The starting design was a nanobody modelled against the thiol reductase thioredoxin of Salinigranum, and it sat on the target mainly through its CDR2 region.

Target sequence: MSVRLKDFYADWCGPCKQQDAILEDIVAEWGDDLELEKVDVDEKQDVANEYQVRSLPTLVVENEEGVVDRFVGVTQREDIEAALSEASA

Starting nanobody: QVKLEESGGGLVQAGRSLRLSCAASEHFSSFLAVGWFRQAPGKERESVAVISTRSGFLSYADSVKGRFTISRDNAKKTLYLQMNSLKPEDTAVYYCAAIDSGGELKRSWGQGTQVTVSS

Computed backbone of the complex, before any changes:
Amino acid sequence: MSVRLKDFYADWCGPCKQQDAILEDIVAEWGDDLELEKVDVDEKQDVANEYQVRSLPTLVVENEEGVVDRFVGVTQREDIEAALSEASA
Amino acid sequence: QVKLEESGGGLVQAGRSLRLSCAASEHFSSFLAVGWFRQAPGKERESVAVISTRSGFLSYADSVKGRFTISRDNAKKTLYLQMNSLKPEDTAVYYCAAIDSGGELKRSWGQGTQVTVSS
Repeated sequence: MSVRLKDFYADWCGPCKQQDAILEDIVAEWGDDLELEKVDVDEKQDVANEYQVRSLPTLVVENEEGVVDRFVGVTQREDIEAALSEASA
Repeated sequence: QVKLEESGGGLVQAGRSLRLSCAASEHFSSFLAVGWFRQAPGKERESVAVISTRSGFLSYADSVKGRFTISRDNAKKTLYLQMNSLKPEDTAVYYCAAIDSGGELKRSWGQGTQVTVSS
């Protein structure tokens, strides 16, 4: 099952930079099994509103069936990977 | 050249609250975002709380999430930081900032206000 990770961010968001570093490692390891979609909330407010995002960074894990999990604030690799494994099953 | 003037800092006991204010010389719509940063002795300045001027999207440092609340009064051109459940590690100089998207133009800063949290 294909897995998508939406990363809601903004250029003015300091903690988003910390989240980016964590995501780089995950994307490198998961390769083609993971689609990372970065959503700049200043450019794509409609998408952020659709997912009811208010605070940054926010991660949304989803698969073909829908949203599997959601994280607000800087989220560590272990928690993200657990959600990705759940969504890929 | 926006002028930013912080106030409300001081010495406070751990577990107590403090409210910071920042008066701006321009309406916040002139900027992408406005926020609070802090710098503890021997450390780099870090983002504490930032709010988008257009959409209201928020960003909080993980260490203050749930304890601090950013808010603003656009008519008064004033930015606030409500700091609850203060801890000694919150001790820092707190700076108000206005963040502009214009090229590589950087943040405009106030002079800072000292917050000291004693155990």

Binder residues from all three CDRs (Ala33, Val50, Ser52, Phe57, Ser59 and Ile99) gathered around Trp12, in a target loop. Binder Leu58 formed backbone-to-backbone hydrogen bonds with target Arg54 and Leu56, and framework Lys65 hydrogen-bonded to the backbone of target Val72. All structures and binding effects described here were computed, not measured. Each variant was built on the working design, the best one up to that point.

The first variant, p.Ala33Ile, enlarged a CDR1 alanine that rested against target Trp12. The modelled interface deteriorated sharply. No reliable pose emerged, suggesting that there was too little room beside the indole ring for a branched side chain.

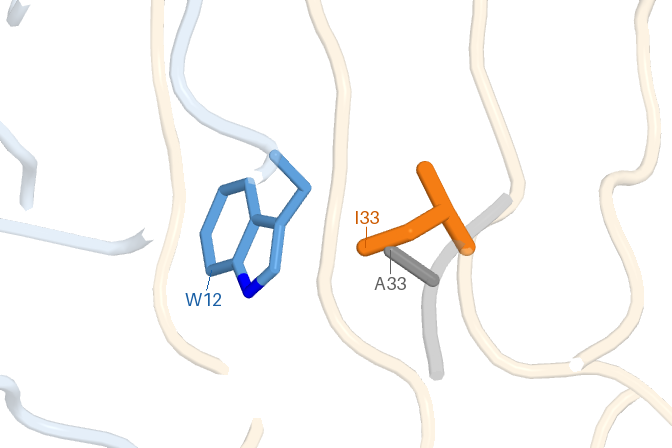
The p.Ala33Ile mutation beside target Trp12, with the old side chain in gray, the new one in orange and the target in blue. Here and below, any dashes link polar atoms that lie close in one sampled model; only those that persist from model to model count as bonds in the text.

In CDR2, p.Leu58Ile altered the residue whose backbone paired with target Arg54 and Leu56. This was predicted to diminish binding greatly, and the nanobody could not be placed with confidence. Moving the branch closer to the main chain may have disturbed the pairing.

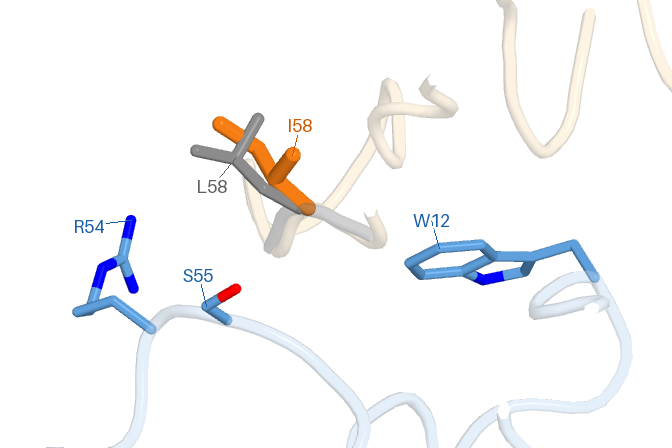
Binder p.Leu58Ile with target Trp12, Arg54 and Ser55.

Next, p.Ser52Trp put an indole in place of a small CDR2 side chain that touched target Trp12. The modelled interface deteriorated severely, leaving no trustworthy pose. The added ring probably crowded the target's own tryptophan.

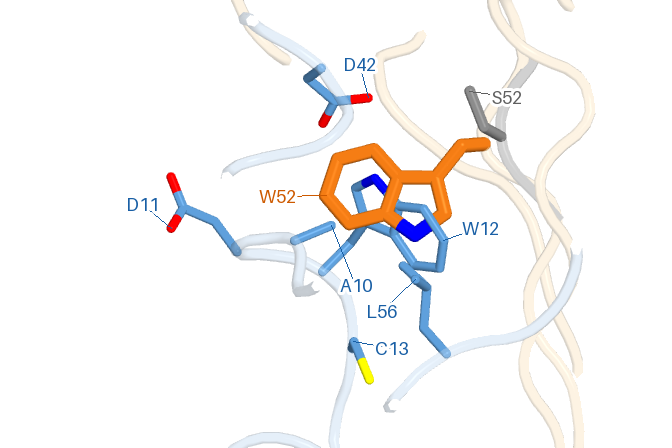
Binder p.Ser52Trp laid onto the earlier pose, near target Asp11, Trp12 and Asp42.

The mutation p.Ser59Lys replaced a CDR2 serine lying against target Trp12 and Cys13. Predicted binding diminished steeply, and the docking became uncertain. Lysine's length, or the cost of partly burying its charge, could have been responsible.

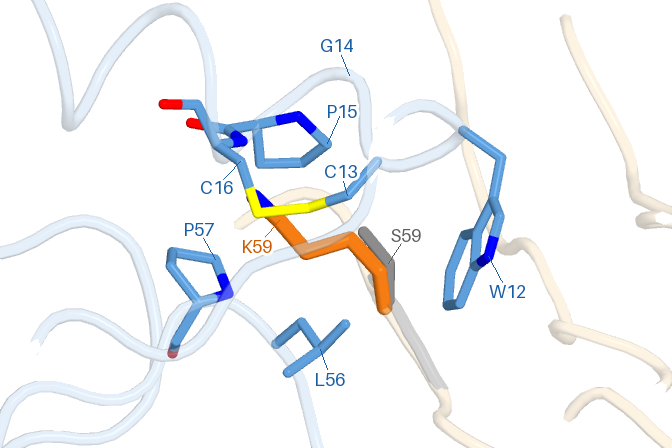
Binder p.Ser59Lys overlaid on the earlier pose, with target Trp12, Cys13 and Pro15.

With p.Ser52Val, another serine touching target Trp12 became a modestly larger, nonpolar residue. The modelled interface deteriorated badly, with no dependable placement. Since tryptophan had also failed, this position seemed to need serine's small size, its hydroxyl, or both.

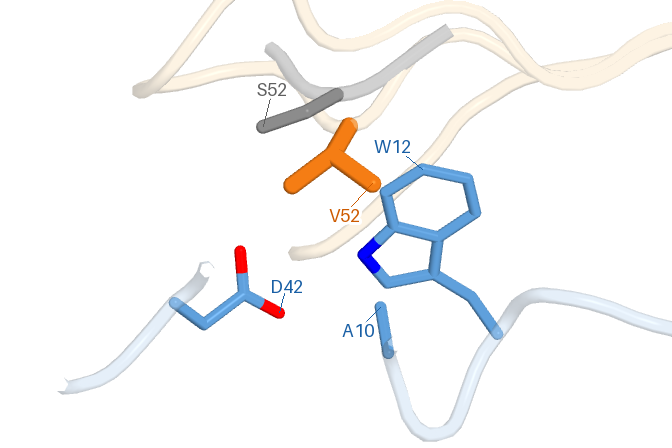
Binder p.Ser52Val laid onto the earlier pose, with target Ala10, Trp12 and Asp42.

The variant p.Ser59Trp offered a broad aromatic surface where serine had met target Trp12 and Cys13. It was predicted to diminish binding strongly. No convincing complex formed, and because neutral tryptophan fared like charged lysine, bulk looked like the shared problem.

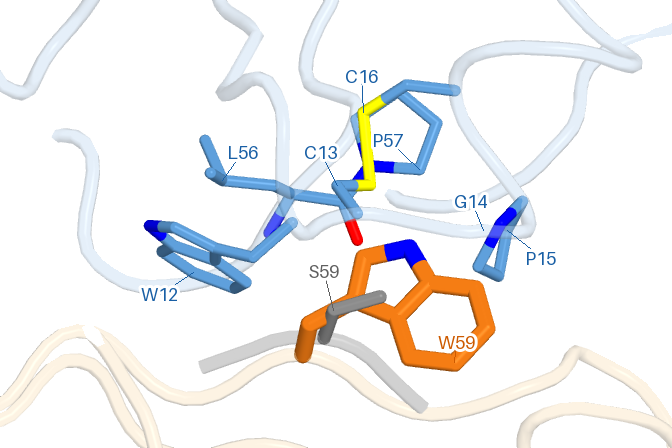
Binder p.Ser59Trp superposed on the earlier pose, near target Trp12, Cys13 and Leu56.

The mutation p.Phe57Tyr added a hydroxyl to the CDR2 ring that contacted target Trp12, Val41, Ala48, Val53 and Arg54. A large deterioration of the modelled interface followed, and the pose was no longer secure. This mostly nonpolar patch may have offered the hydroxyl neither space nor a hydrogen-bond partner.

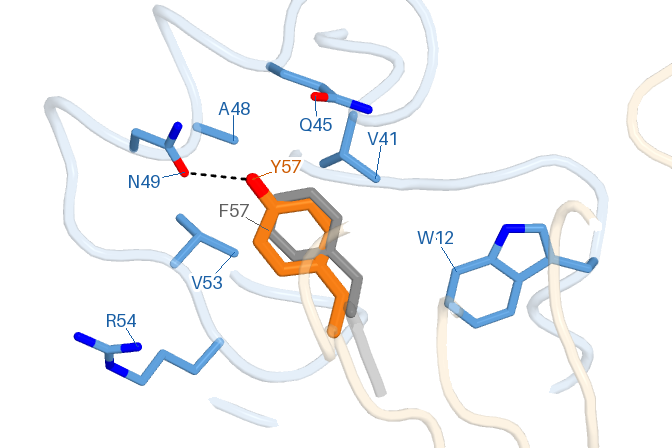
Binder p.Phe57Tyr among target Trp12, Val41, Ala48 and Val53.

At the same position, p.Phe57Ser removed the ring from that patch altogether. Predicted binding diminished drastically, without a credible pose. Serine was probably too small and polar to cover the hydrophobic surface.

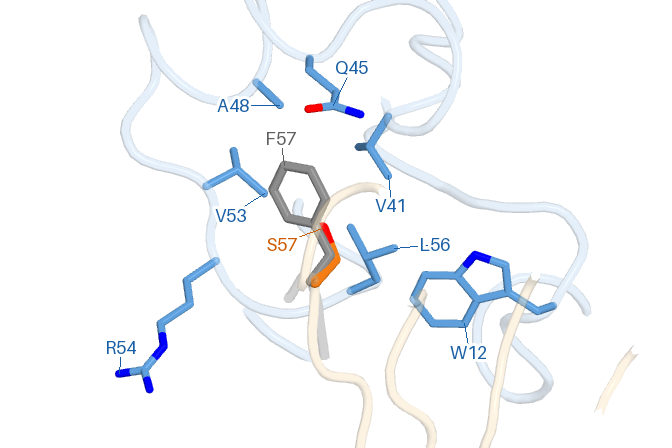
Binder p.Phe57Ser laid onto the earlier pose, with target Val41, Val53 and Leu56.

The variant p.Ser59Leu placed an aliphatic side chain where serine touched target Trp12 and Cys13. The modelled interface deteriorated greatly. The nanobody shifted, setting Leu59 against target Trp12 and Leu56, while binder Ser52 and Ser55 gained hydrogen bonds to target Asp42. However, binder Leu58 lost its backbone bonds to target Arg54 and Leu56, and binder Lys65 lost its bond to target Val72. Making room for leucine apparently cost more than the new contacts repaid.

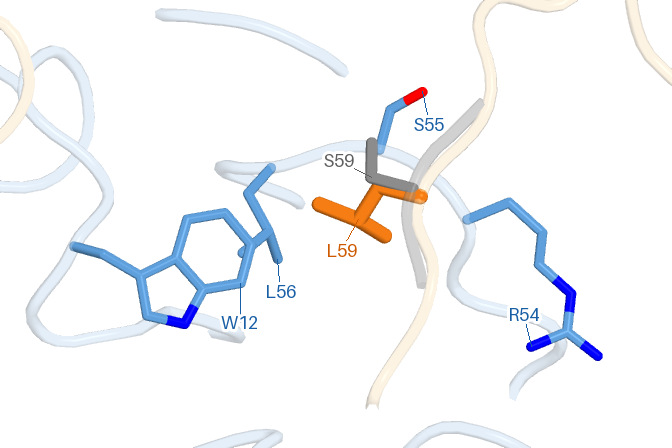
Binder p.Ser59Leu with the old binder laid onto the new pose, beside target Trp12, Arg54 and Leu56.

Then p.Ser59Tyr kept a hydroxyl at that contact with target Trp12 and Cys13 but mounted it on a ring. It was predicted to diminish binding heavily and gave no settled pose. A hydroxyl evidently could not make up for added bulk. The starting nanobody was still the working design.

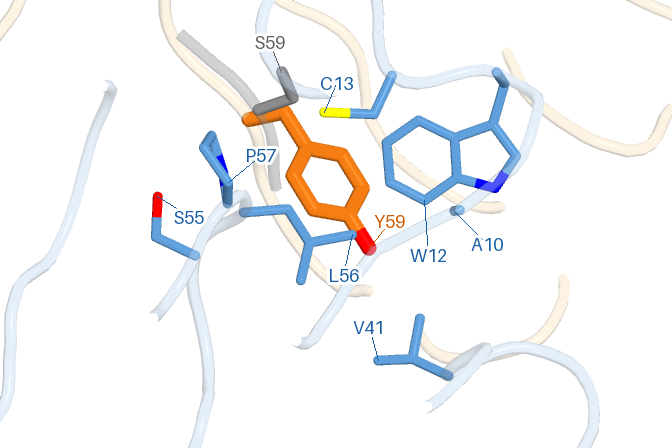
Binder p.Ser59Tyr overlaid on the earlier pose, with target Trp12, Cys13 and Leu56.

The mutation p.Phe57Ile exchanged the ring touching target Trp12, Val41, Ala48, Val53 and Arg54 for a branched aliphatic group. The modelled interface improved, and this variant became the working design. Ile57 kept the contacts with target Val41 and Arg54, gave up the others and reached target Leu56, while binder Leu58 gained contact with target Ser55. A compact hydrophobic side chain may have let CDR2 settle more closely along this target loop.

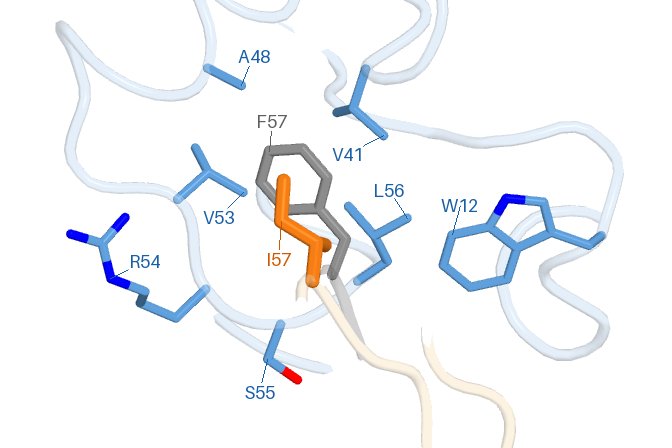
Binder p.Phe57Ile with target Val41, Arg54, Ser55 and Leu56.

On the Ile57 background, p.Glu104Pro changed a CDR3 residue that had no consistent contact with the target. Predicted binding diminished sharply, and no reliable pose remained. Direct contacts did not explain this, though proline might have distorted CDR3.

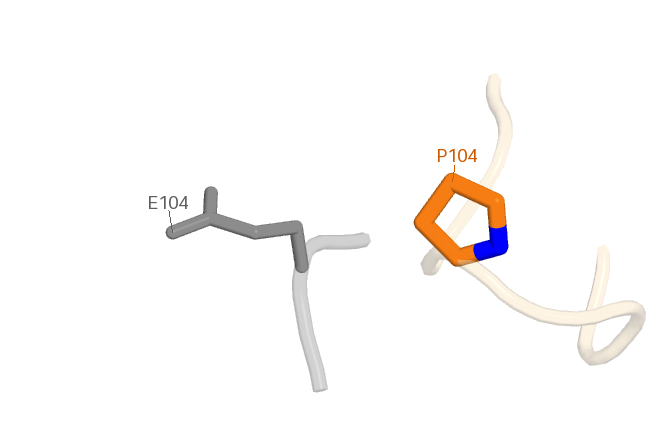
Binder p.Glu104Pro laid onto the earlier pose, with no target residue near enough to draw.

The variant p.Arg54Gln removed the charge from the binder's own Arg54, a CDR2 residue that only grazed target Gln45. The modelled interface was essentially unchanged, so the mutation was not kept. Glutamine brushed the same residue, suggesting that the charge contributed little.

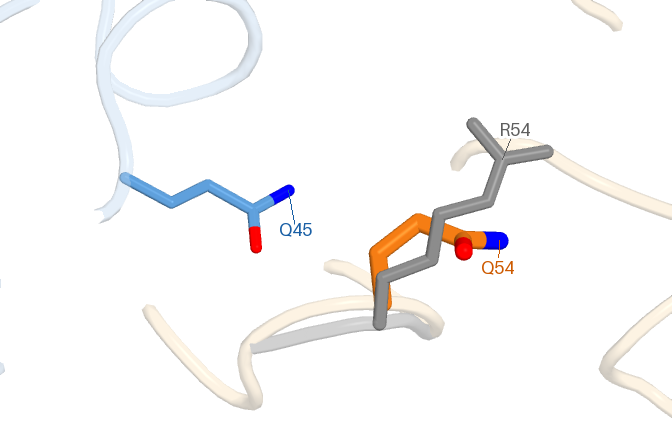
Binder p.Arg54Gln beside target Gln45.

The mutation p.Ser59Trp was then tried alongside Ile57, in a design where binder Ser59 lay against target Cys13. The modelled interface deteriorated severely, and the nanobody's placement was doubtful. The smaller residue at binder position 57 had apparently freed no room for tryptophan.

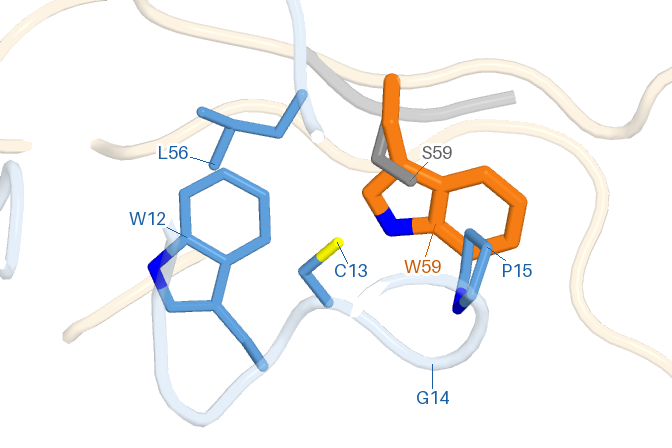
Binder p.Ser59Trp near target Trp12, Cys13, Gly14 and Pro15.

With p.Arg54Pro, the binder arginine that skimmed target Gln45 gave way to a cyclic residue. This was predicted to diminish binding greatly. Proline kept the same faint contact, so contacts offered no explanation. Given that glutamine was tolerated, proline's restricted backbone and missing amide hydrogen were plausible causes.

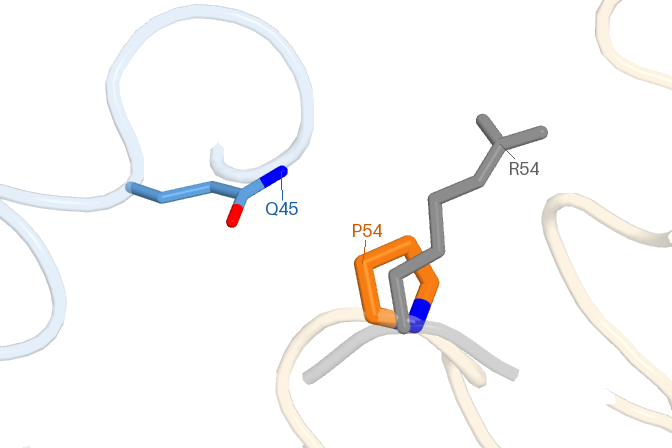
Binder p.Arg54Pro next to target Gln45.

In CDR1, p.Leu32Phe made an aromatic residue of a leucine touching target Trp12 and Asp42. The modelled interface deteriorated. Phe32 retained only the Asp42 contact, and binder Ile99 also lost its hold on target Trp12. The rigid ring probably disrupted the packing around the tryptophan.

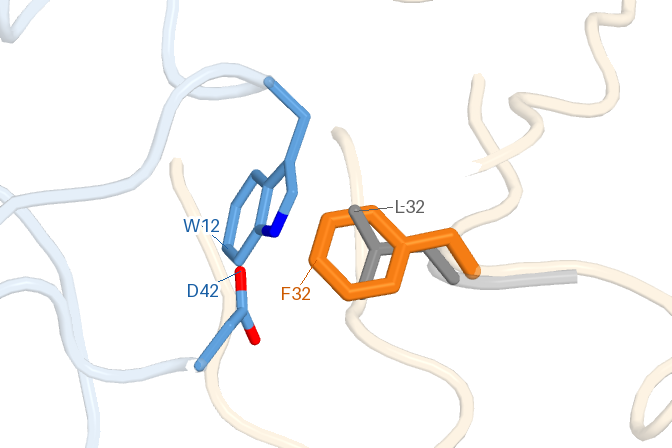
Binder p.Leu32Phe with target Trp12 and Asp42.

The variant p.Ile99Val trimmed one carbon from a CDR3 side chain that leaned on target Trp12. Predicted binding diminished. Val99 scarcely reached the tryptophan, and although binder Ser59 gained contact with it, binder Leu58 parted from target Ser55. Isoleucine's extra reach seemed to matter.

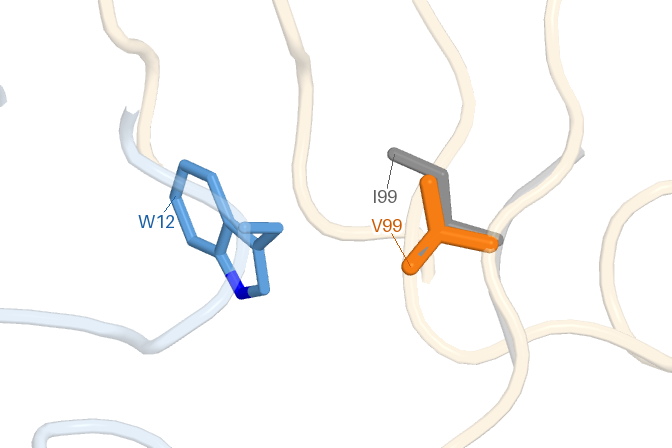
Binder p.Ile99Val beside target Trp12.

Next, p.Val50Trp enlarged a CDR2 valine that also lay against target Trp12. The modelled interface deteriorated drastically, with no well-defined pose. The new indole likely took up space that the target's tryptophan needed.

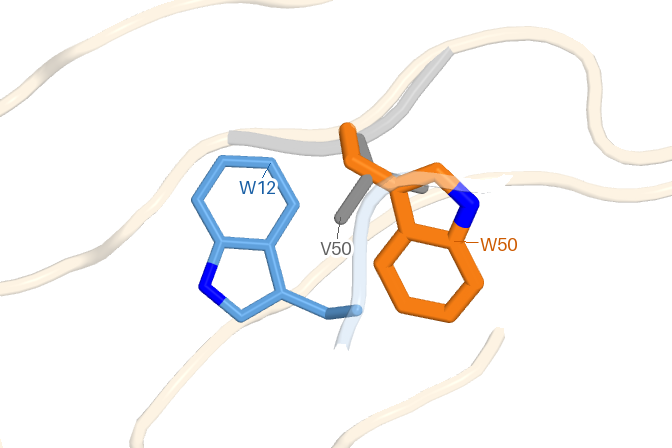
Binder p.Val50Trp superposed on the earlier pose, with target Trp12.

The mutation p.Arg107Tyr replaced a CDR3 arginine that made no lasting contact with the target. It was predicted to boost binding and joined Ile57 in the working design. Tyr107 made no persistent target contact either, so the cause was unclear. An indirect effect on the shape of CDR3 was one possibility.

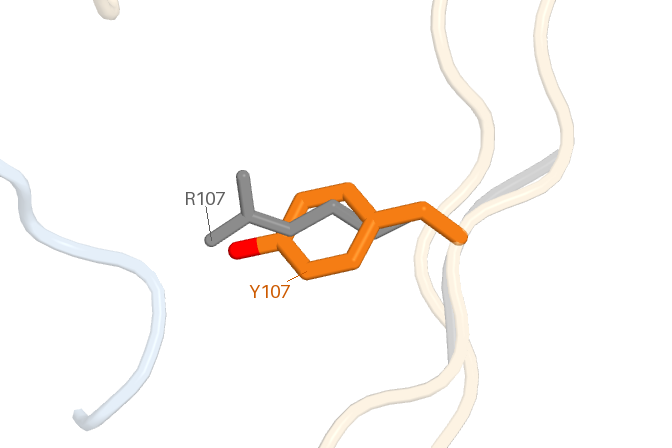
Binder p.Arg107Tyr, with no target residue close enough to show.

The best design overall carried p.Phe57Ile and p.Arg107Tyr, and its confidently modelled interface was greatly improved over the start.

Final nanobody: QVKLEESGGGLVQAGRSLRLSCAASEHFSSFLAVGWFRQAPGKERESVAVISTRSGILSYADSVKGRFTISRDNAKKTLYLQMNSLKPEDTAVYYCAAIDSGGELKYSWGQGTQVTVSS

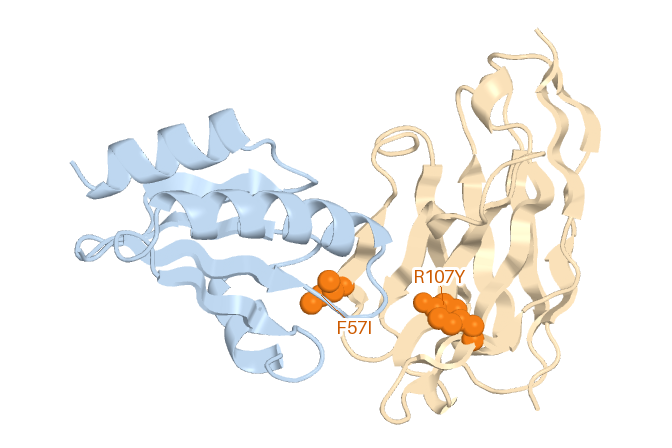
The whole final complex, with the target in pale blue, the binder in pale orange and the side chains from p.Phe57Ile and p.Arg107Tyr as orange spheres.

Taken together, the predictions favored a binder that fitted closely around target Trp12. In the final model, binder Leu32, Ala33, Val50, Ser52, Ser59 and Leu105 did this, with Leu32 also reaching target Asp42, Ser59 target Cys13, and Leu105 target Asp11. The preferred binder side chains were small at 33, 52 and 59 and aliphatic at 32 and 50. Isoleucine was preferred to valine at 99, although it was not among the final contacts.

The other favored anchor was the target loop from Arg54 to Leu56, met by a compact hydrophobic residue at binder position 57 and by the backbone hydrogen bonds of binder Leu58. In the framework, Asp62 touched target Val74 and Lys65 bonded to the backbone of target Val72, while tyrosine was favored at CDR3 position 107 without a steady contact. The predictions argued against added bulk around target Trp12, hydroxyl-bearing residues at binder position 57, isoleucine at 58, proline at 54 or 104, and trading the backbone pairing for new side-chain hydrogen bonds.